# Refining a nanobody against a fungal cyanovirin-N domain

The target was a cyanovirin-N domain-containing protein from Calocera cornea HHB12733: MRFLSFAALFGLALAERTGPLRPRQSPQSCDFYKCPSNDARGSDLMAALTSVGTEHTVNCEYFDLTSCYYNYNTGAEDIAPQPCPPAAACVPHSQPITCTSYGCPTILGTTYLDSNFLDIDGLEVWACDYLYSGSQTDTVSCEYFTSMNGQVYSAYSTRPGGASQCPPRISCA

The starting binder was a 113-residue nanobody: QVQLVESGGGLVQPGRSLRLSCAASGYTIGGRVLAWYRQAPGKQRELVASIFRRGVTLYADSVKGRFTISRDNGKNTVYLQMNSLKPEDTAVYYCNVDIGRYWGQGTQVTVSS

Co-folded model of the target and the binder:
């Protein structure tokens, strides 16, 4: 049972006529999953990675030292004990991102430092780096696949509240 | 194929020091977040120390001031210097590269009289 029926999706119009309790438009389905900004105790995200190699997980680390791993395809728990959130955060589908050139998002409390292309196991990644204002060492990094409609590859920061500011998709200049 | 090989574990008396090494092959660690985790019997794996690519380090409260994470990008190796060891530091120590992407097989550290 590996094929989704597109006829089932287009059948929603008939269901709307016969099922008044169902919303006219289904909630937007998730395009991918990312780490929640906080764990269940309110600790901020320290580091996030979308692992696409042999393991397909969303890897989340929080400043209270909690580590949470989620299934890449469903956002469901893989290894996510308390106080891990019960699921990774849904990122809805968006229009295709077509950049002439890539840019870096604004990260509050920081100054842009540099940006680079990386090769991650044959996948091109656009990396944006920042320094916290008044620091020469505290950083935020937001890294994005240039494929997969700009999906975030990783986000990490040395202070609370940094990594969670990384947008879920790549920025155009 | 990526391999992480930890070494430097062993049995030591309380108050002594050990230095753990994790040599990477098949993957360049420069520019990556590196970490050490540990797991004691019957406990969850916990983060011990992380080092970010610009040299900022983060430590678990239980090891601050005693442990030092460092890296040598030229040798493709991450280290954990463990001073003033306590019986509570007894665990299998795991090297981690790139926020959970690659793990070593672990090296045992036992601190006992």
């Amino acid at each position: 049972m590996r094929f989704l029926s597109f006829a089932a999706l287009f059948g929603l119009a008939l269901a709307e006529r016969t099922g008044p309790l169902r919303p006219r438009q289904s909630p937007q389905s998730c395009d991918f999953y990312k780490c929640p900004s906080n764990d269940a105790r309110g600790s901020d995200l320290m580091a996030a990675l979308t692992s696409v190699g042999t393991e397909h997980t969303v890897n989340c680390e929080y400043f209270d030292l909690t580590s949470c791993y989620y299934n890449y395809n469903t956002g469901a728990e893989d290894i996510a004990p308390q106080p891990c959130p019960p699921a990774a955060a849904c990122v809805p589908h968006s229009q295709p991102i077509t950049c002439t050139s890539y840019g870096c998002p604004t990260i509050l409390g920081t100054t842009y430092l540099d940006s680079n292309f990386l090769d991650i196991d044959g996948l091109e990644v656009w990396a944006c780096d920042y320094l916290y204002s008044g620091s020469q060492t505290d950083t935020v990094s937001c890294e994005y696949f240039t494929s997969m409609n700009g999906q975030v590859y990783s986000a990490y920061s040395t202070r609370p509240g940094g990594a969670s500011q990384c947008p879920p998709r790549i920025s155009c200049a | 194929q990526v391999q992480l090989v930890e070494s430097g574990g062993g049995l030591v008396q309380p108050g002594r020091s050990l230095r753990l090494s994790c040599a990477a092959s098949g993957y360049t660690i420069g520019g990556r977040v590196l970490a050490w985790y540990r797991q004691a019997p019957g406990k969850q794996r916990e983060l011990v120390a992380s080092i970010f690519r610009r040299g900022v380090t983060l430590y678990a409260d239980s090891v601050k001031g005693r442990f030092t994470i460092s890296r040598d990008n030229g040798k493709n190796t991450v280290y954990l210097q463990m001073n003033s060891l306590k019986p509570e530091d007894t665990a299998v120590y795991y090297c981690n590269v790139d926020i959970g992407r690659y793990w070593g097989q672990g090296t045992q550290v036992t601190v006992s009289s």

Nothing was measured: every structure and outcome here was computed. Numbering is sequential along each chain, not by an antibody scheme.

The site lay mostly on the target's strands, where M46, A47, L49 and Y156 offered packing surface and E61, D121 and D129 supplied negative charge. All three of the nanobody's binding loops (CDR1 to CDR3) reached it, along with some framework residues. Each design added one mutation to the incumbent, the best design so far.

## Contacts across the three loops

D to W at position 98, in CDR3, was predicted to be unfavorable for binding. The aspartate had hydrogen-bonded to target Y153, whereas tryptophan leaned on target Y156. The nanobody shifted, and its framework lost contact with target E61 and P81, so a bulky ring seemed a poor substitute for the small polar group.

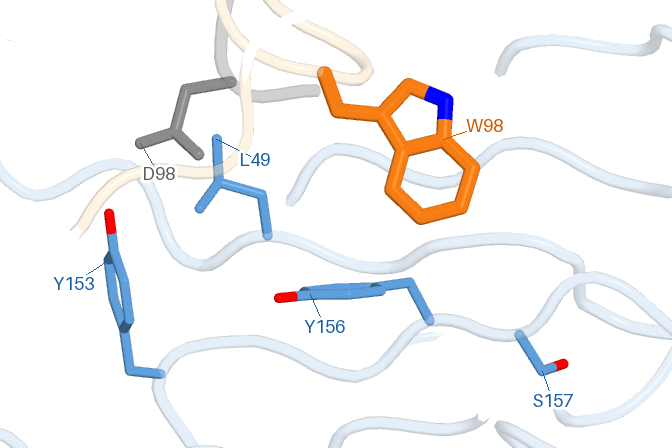
D to W at position 98 near target L49, Y153 and Y156, with the old side chain gray, the new one orange and target residues blue. Throughout, dashed lines are the polar contacts of just the one model drawn; the text follows the consensus of the predictions, so the two can differ.

With L to Y at position 58, in CDR2, predicted affinity was higher. Leucine had rested on target M46. Tyrosine kept that contact, reached target F63 and hydrogen-bonded to the backbone of target T158, plausibly outweighing a lost bond between binder R101 and target Y153. This design became the incumbent.

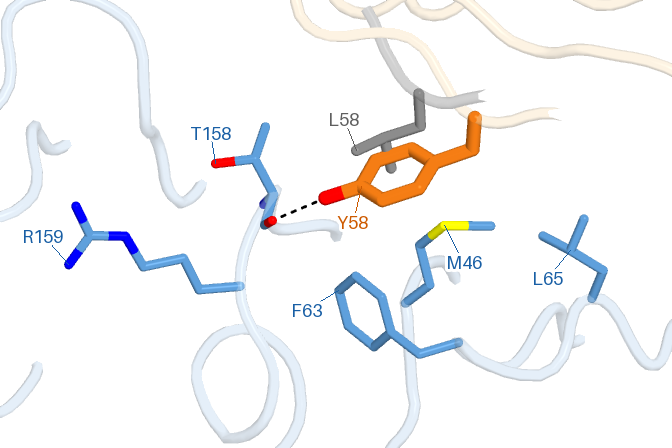
L to Y at position 58 beside target M46, F63 and T158.

The model suggested that Y to V at position 27, in CDR1, hindered recognition. Tyrosine had only grazed target I120, and valine made no lasting contact. Salt bridges rearranged elsewhere, with binder R32 trading target E143 for D121, so the cost may have come indirectly through loop shape.

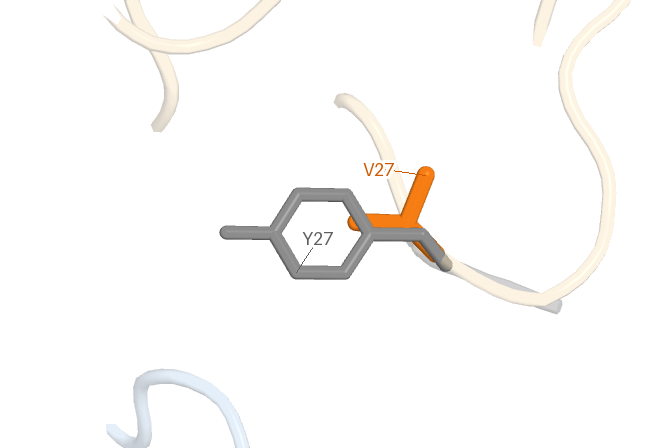
Y to V at position 27, with the old binder laid onto the new pose and no target residue near enough to draw.

Introduced into CDR3, I to V at position 99 was a predicted improvement. Both residues packed against target A47 and L49 and made a backbone hydrogen bond to N59, but valine also packed against N59 and E61. Being one carbon smaller may have let it sit more snugly. The incumbent now carried Y58 and V99.

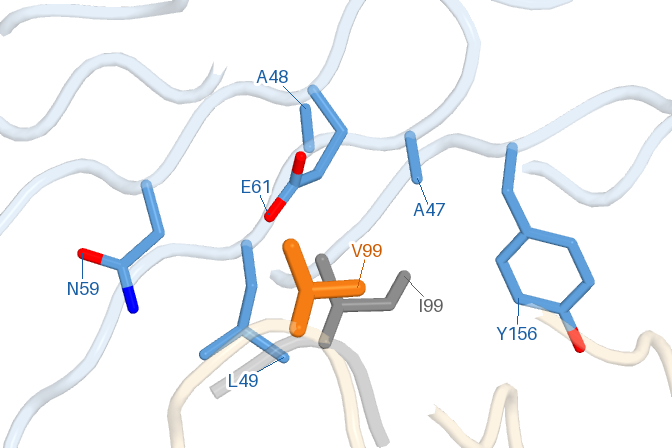
I to V at position 99 among target A47, L49, N59 and E61.

## The CDR2 and CDR3 faces

Per the model, R to S at position 54, in CDR2, probably lowered affinity sharply. Arginine had lain against target T137 and T139. Serine kept T137 and bonded to its backbone but no longer reached T139. Arginine's length, or its charge near an acidic surface, may have mattered more than the new bond.

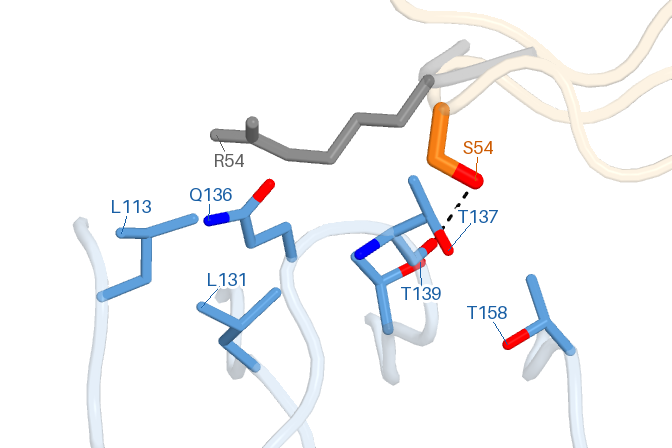
R to S at position 54 near target Q136, T137 and T139.

V to E at position 99 was computed to be strongly unfavorable. Valine had nestled against target A47, L49, N59 and E61, but the glutamate design could not be placed reliably. An acid would likely suffer both from nonpolar neighbors and from repulsion by E61.

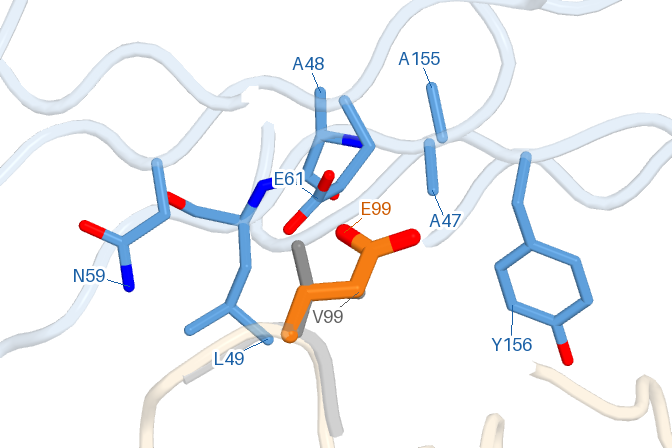
V to E at position 99, laid onto the earlier pose among target A47, L49, N59 and E61.

Once F to T at position 52 was in CDR2, expected affinity was much lower. Phenylalanine had packed against target M46, Y156, S157 and T158. Threonine, presumably too small to span that surface, left the binding arrangement uncertain.

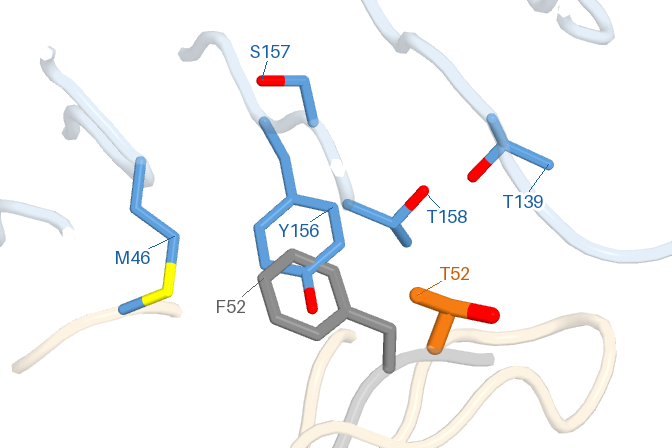
F to T at position 52 beside target M46, Y156, S157 and T158.

The model indicated that D to G at position 98 severely hindered recognition. In the incumbent, aspartate touched target L49 and bonded to Y153; with glycine, no trustworthy complex emerged. Since tryptophan had also fallen short, the position appeared to need a compact hydrogen-bonding side chain.

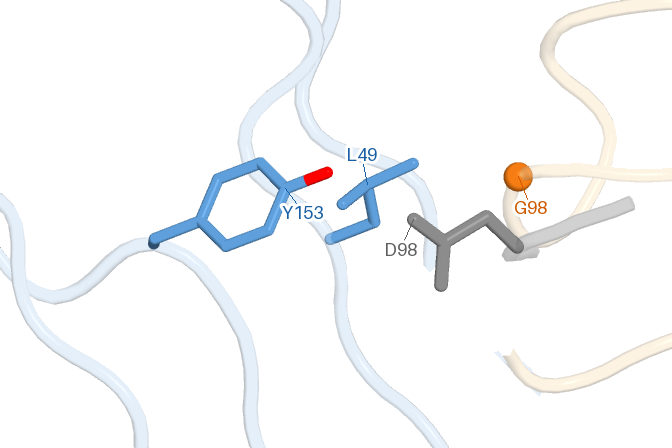
D to G at position 98 near target L49 and Y153.

## Around target N59 and E61

In CDR3, G to Q at position 100 was a predicted setback. Glycine had only brushed target N59 and Y69, while glutamine packed against both and hydrogen-bonded to E61 and Y69. These added contacts did not explain the decline. The loop may have relied on backbone angles that glycine adopts most easily.

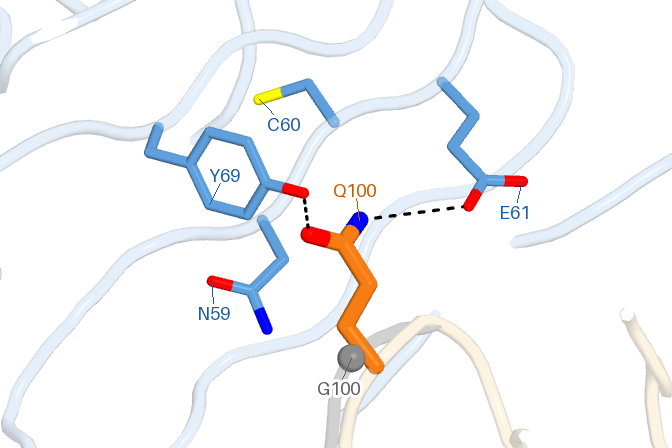
G to Q at position 100 near target N59, E61 and Y69.

G to D at position 100 probably cut affinity steeply, according to the model. Glycine's light touch on target N59 and Y69 gave way to a complex with no dependable placement. Negative charge near target E61 may have compounded the cost of adding a side chain.

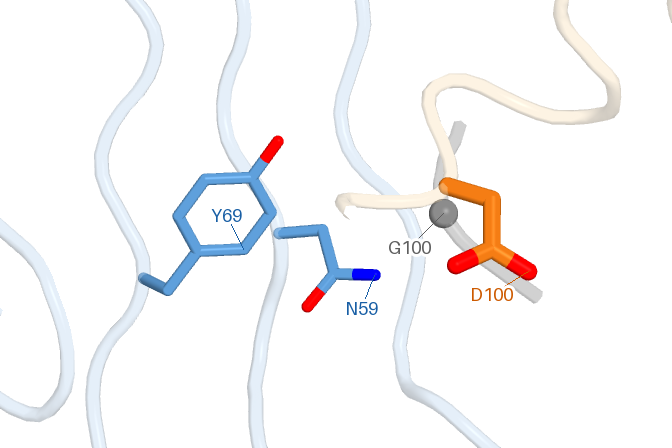
G to D at position 100 beside target N59 and Y69.

V to K at position 33, in CDR1, was predicted to be strongly favorable. Valine had packed only against target Y156. Lysine kept that contact, extended across target M46 and A47, and formed a salt bridge with E61. Its long hydrocarbon stem and charged tip seemed well matched to a greasy patch bordered by an acid. Binder framework residues Y37, R45 and L47 also gained contacts, and K33 joined Y58 and V99 in the incumbent.

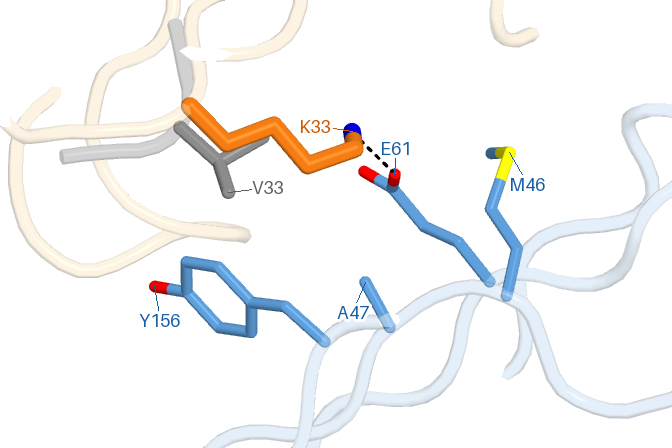
V to K at position 33 among target M46, A47, E61 and Y156.

## From target M46 to the flanks of the site

With F to W at position 52, predicted affinity was far lower. Phenylalanine had sat against target M46, S157 and T158, but the larger ring lay on S141 and Y156. The nanobody moved, losing framework contacts with target S67 and P81, which suggested that tryptophan did not fit the original space.

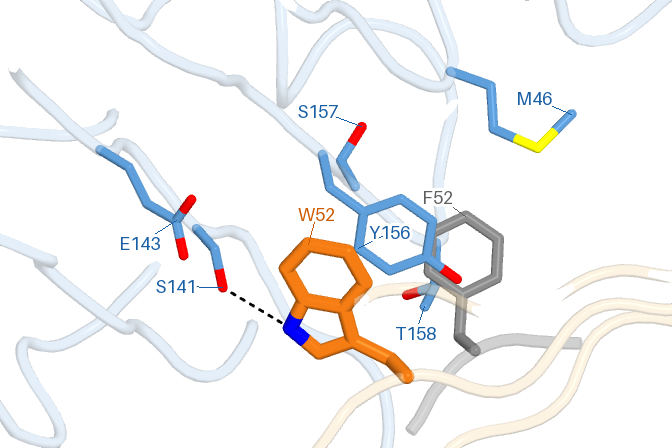
F to W at position 52 near target M46, S141, Y156 and T158.

The model suggested that F to D at position 52 greatly impaired recognition. Aspartate touched target Y156 in place of M46, S157 and T158, and the nanobody again shifted. New salt bridges from binder R53 and R54 evidently did not make up for losing the nonpolar ring.

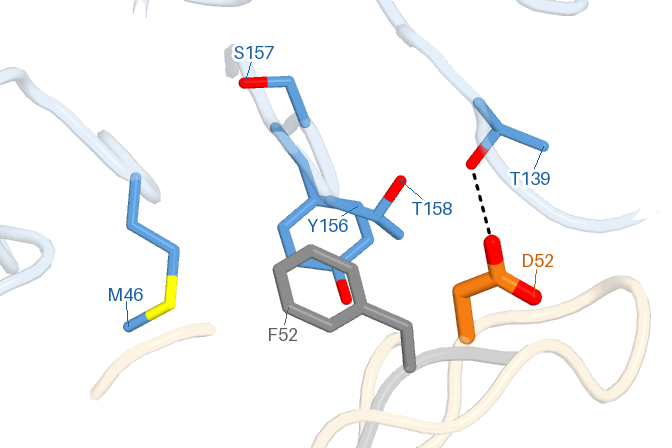
F to D at position 52 beside target M46, Y156, S157 and T158.

Y to S at position 58 was a roughly neutral change for predicted binding. Serine gave up the packing on target F63 and the bond to T158, and only skimmed M46 and L65. The contacts did not explain this tolerance, though V99 and K33, added since tyrosine's earlier gain, may have made it dispensable. The incumbent kept Y58.

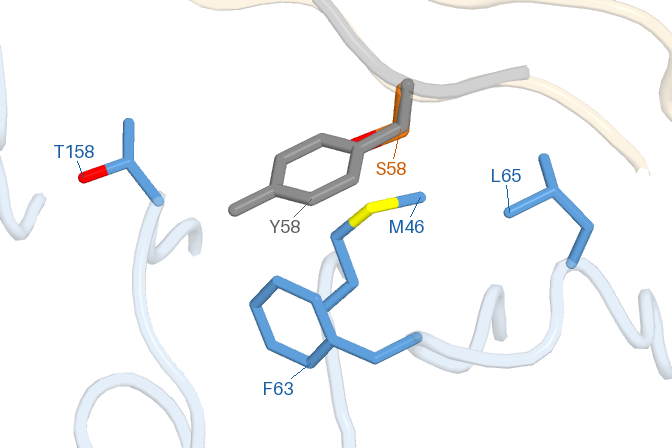
Y to S at position 58 near target M46, F63, L65 and T158.

Per the model, G to L at position 100 probably reduced affinity greatly. Where glycine had made only glancing contact, leucine pressed on target N59, S67 and Y69 and made a backbone bond to Y69. The nanobody shifted, and binder Y37 lost target S67. Polar, acidic and nonpolar replacements had all trailed glycine, pointing to a constraint on space or backbone shape.

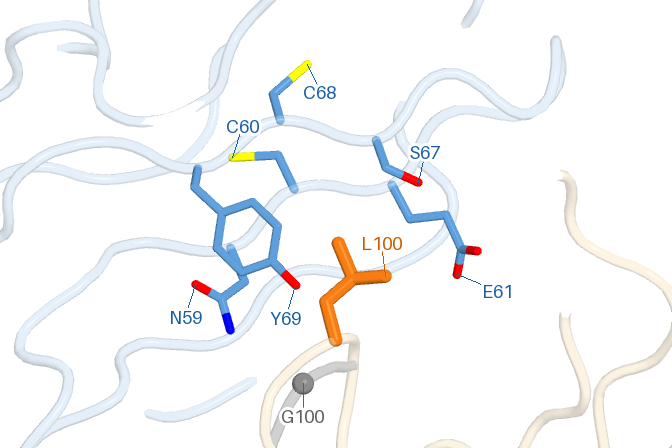
G to L at position 100 among target N59, S67 and Y69.

R to K at position 101, in CDR3, was computed to be unfavorable. Lysine preserved the salt bridge to target D121 but lost arginine's packing on L49 and I120. Charge alone was apparently not enough, and arginine's broad, flat end may have supplied the fit.

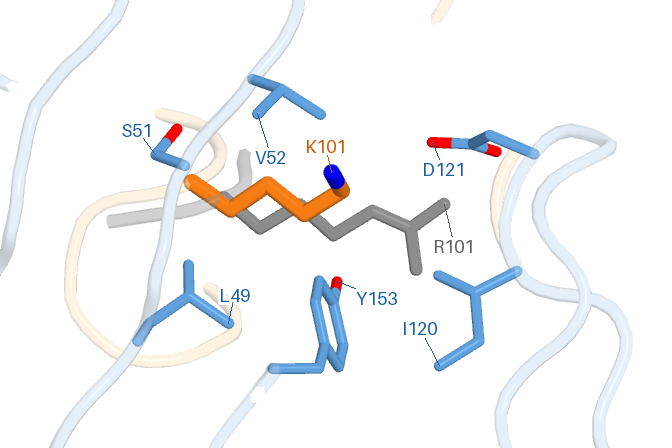
R to K at position 101 near target L49, I120 and D121.

Once F to Y at position 52 was in the sequence, expected affinity was lower, though by less than with the other replacements there. Tyrosine left target M46, S157 and T158, packed on S141 and Y156, and hydrogen-bonded to S141 and E143. The nanobody shifted too, so even an added hydroxyl seemed to disturb the fit.

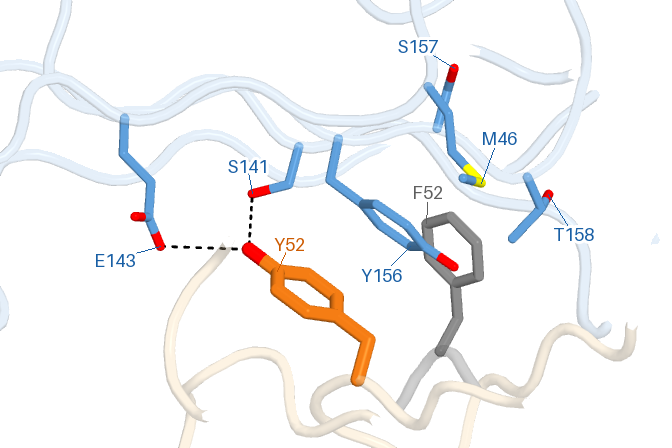
F to Y at position 52 near target M46, S141, E143 and Y156.

The model indicated that R to T at position 54 badly hindered recognition. In this incumbent, arginine bonded to the backbone of target Q136 and rested on T137. Threonine only brushed target D129, S141 and Y156 as the nanobody moved, and binder R32 lost its links to target E143 and Y156. Like serine, it probably lacked the reach or charge needed.

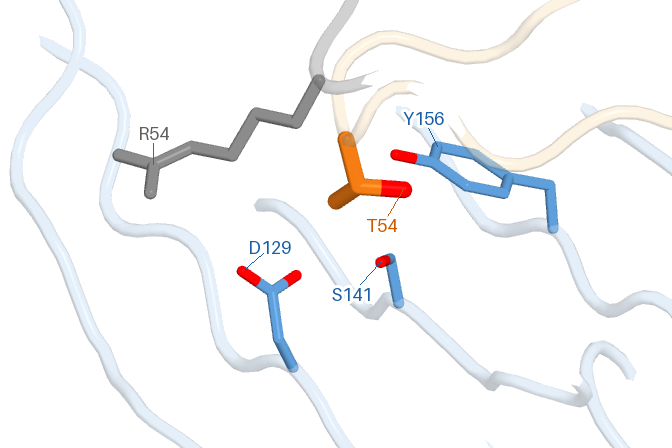
R to T at position 54 near target D129, S141 and Y156, with the old binder laid onto the new pose.

## What this target wants

The best design combined L to Y at position 58, I to V at position 99 and V to K at position 33. It was predicted to bind far better than the starting nanobody, with a confidently modelled interface.

Its sequence was: QVQLVESGGGLVQPGRSLRLSCAASGYTIGGRKLAWYRQAPGKQRELVASIFRRGVTYYADSVKGRFTISRDNGKNTVYLQMNSLKPEDTAVYYCNVDVGRYWGQGTQVTVSS

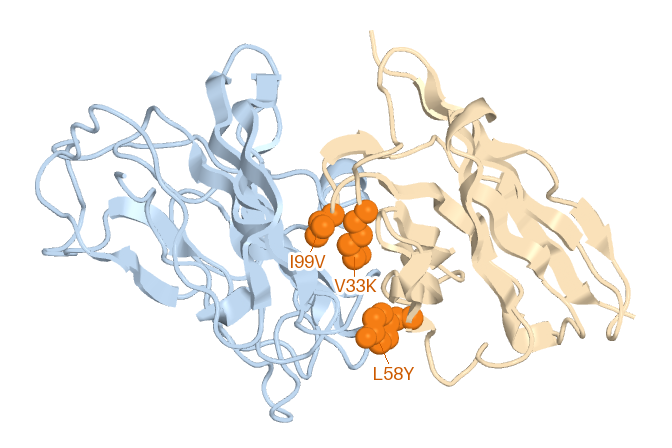
The whole final complex, with the target pale blue, the binder pale orange and side chains that differ from the start as orange spheres.

The predictions favored a close nonpolar fit with well-placed positive charge. On the binder, that meant phenylalanine at 52 against target M46, a small hydrophobe at 99 against target L49, and lysine at 33 reaching target E61. They also favored arginine at 101 to combine packing with a bridge to target D121, arginine at 54 to reach target Q136 and T137, aspartate at 98 to bond with a target tyrosine, and glycine at 100. Tyrosine was preferred to valine at 27, while position 58 ultimately accepted tyrosine or serine.

The predictions disfavored acids at binder positions 52, 99 and 100, short side chains at 54, and added bulk at 52, 98 or 100. New contacts were no guarantee of a gain, especially when the whole nanobody shifted as they formed.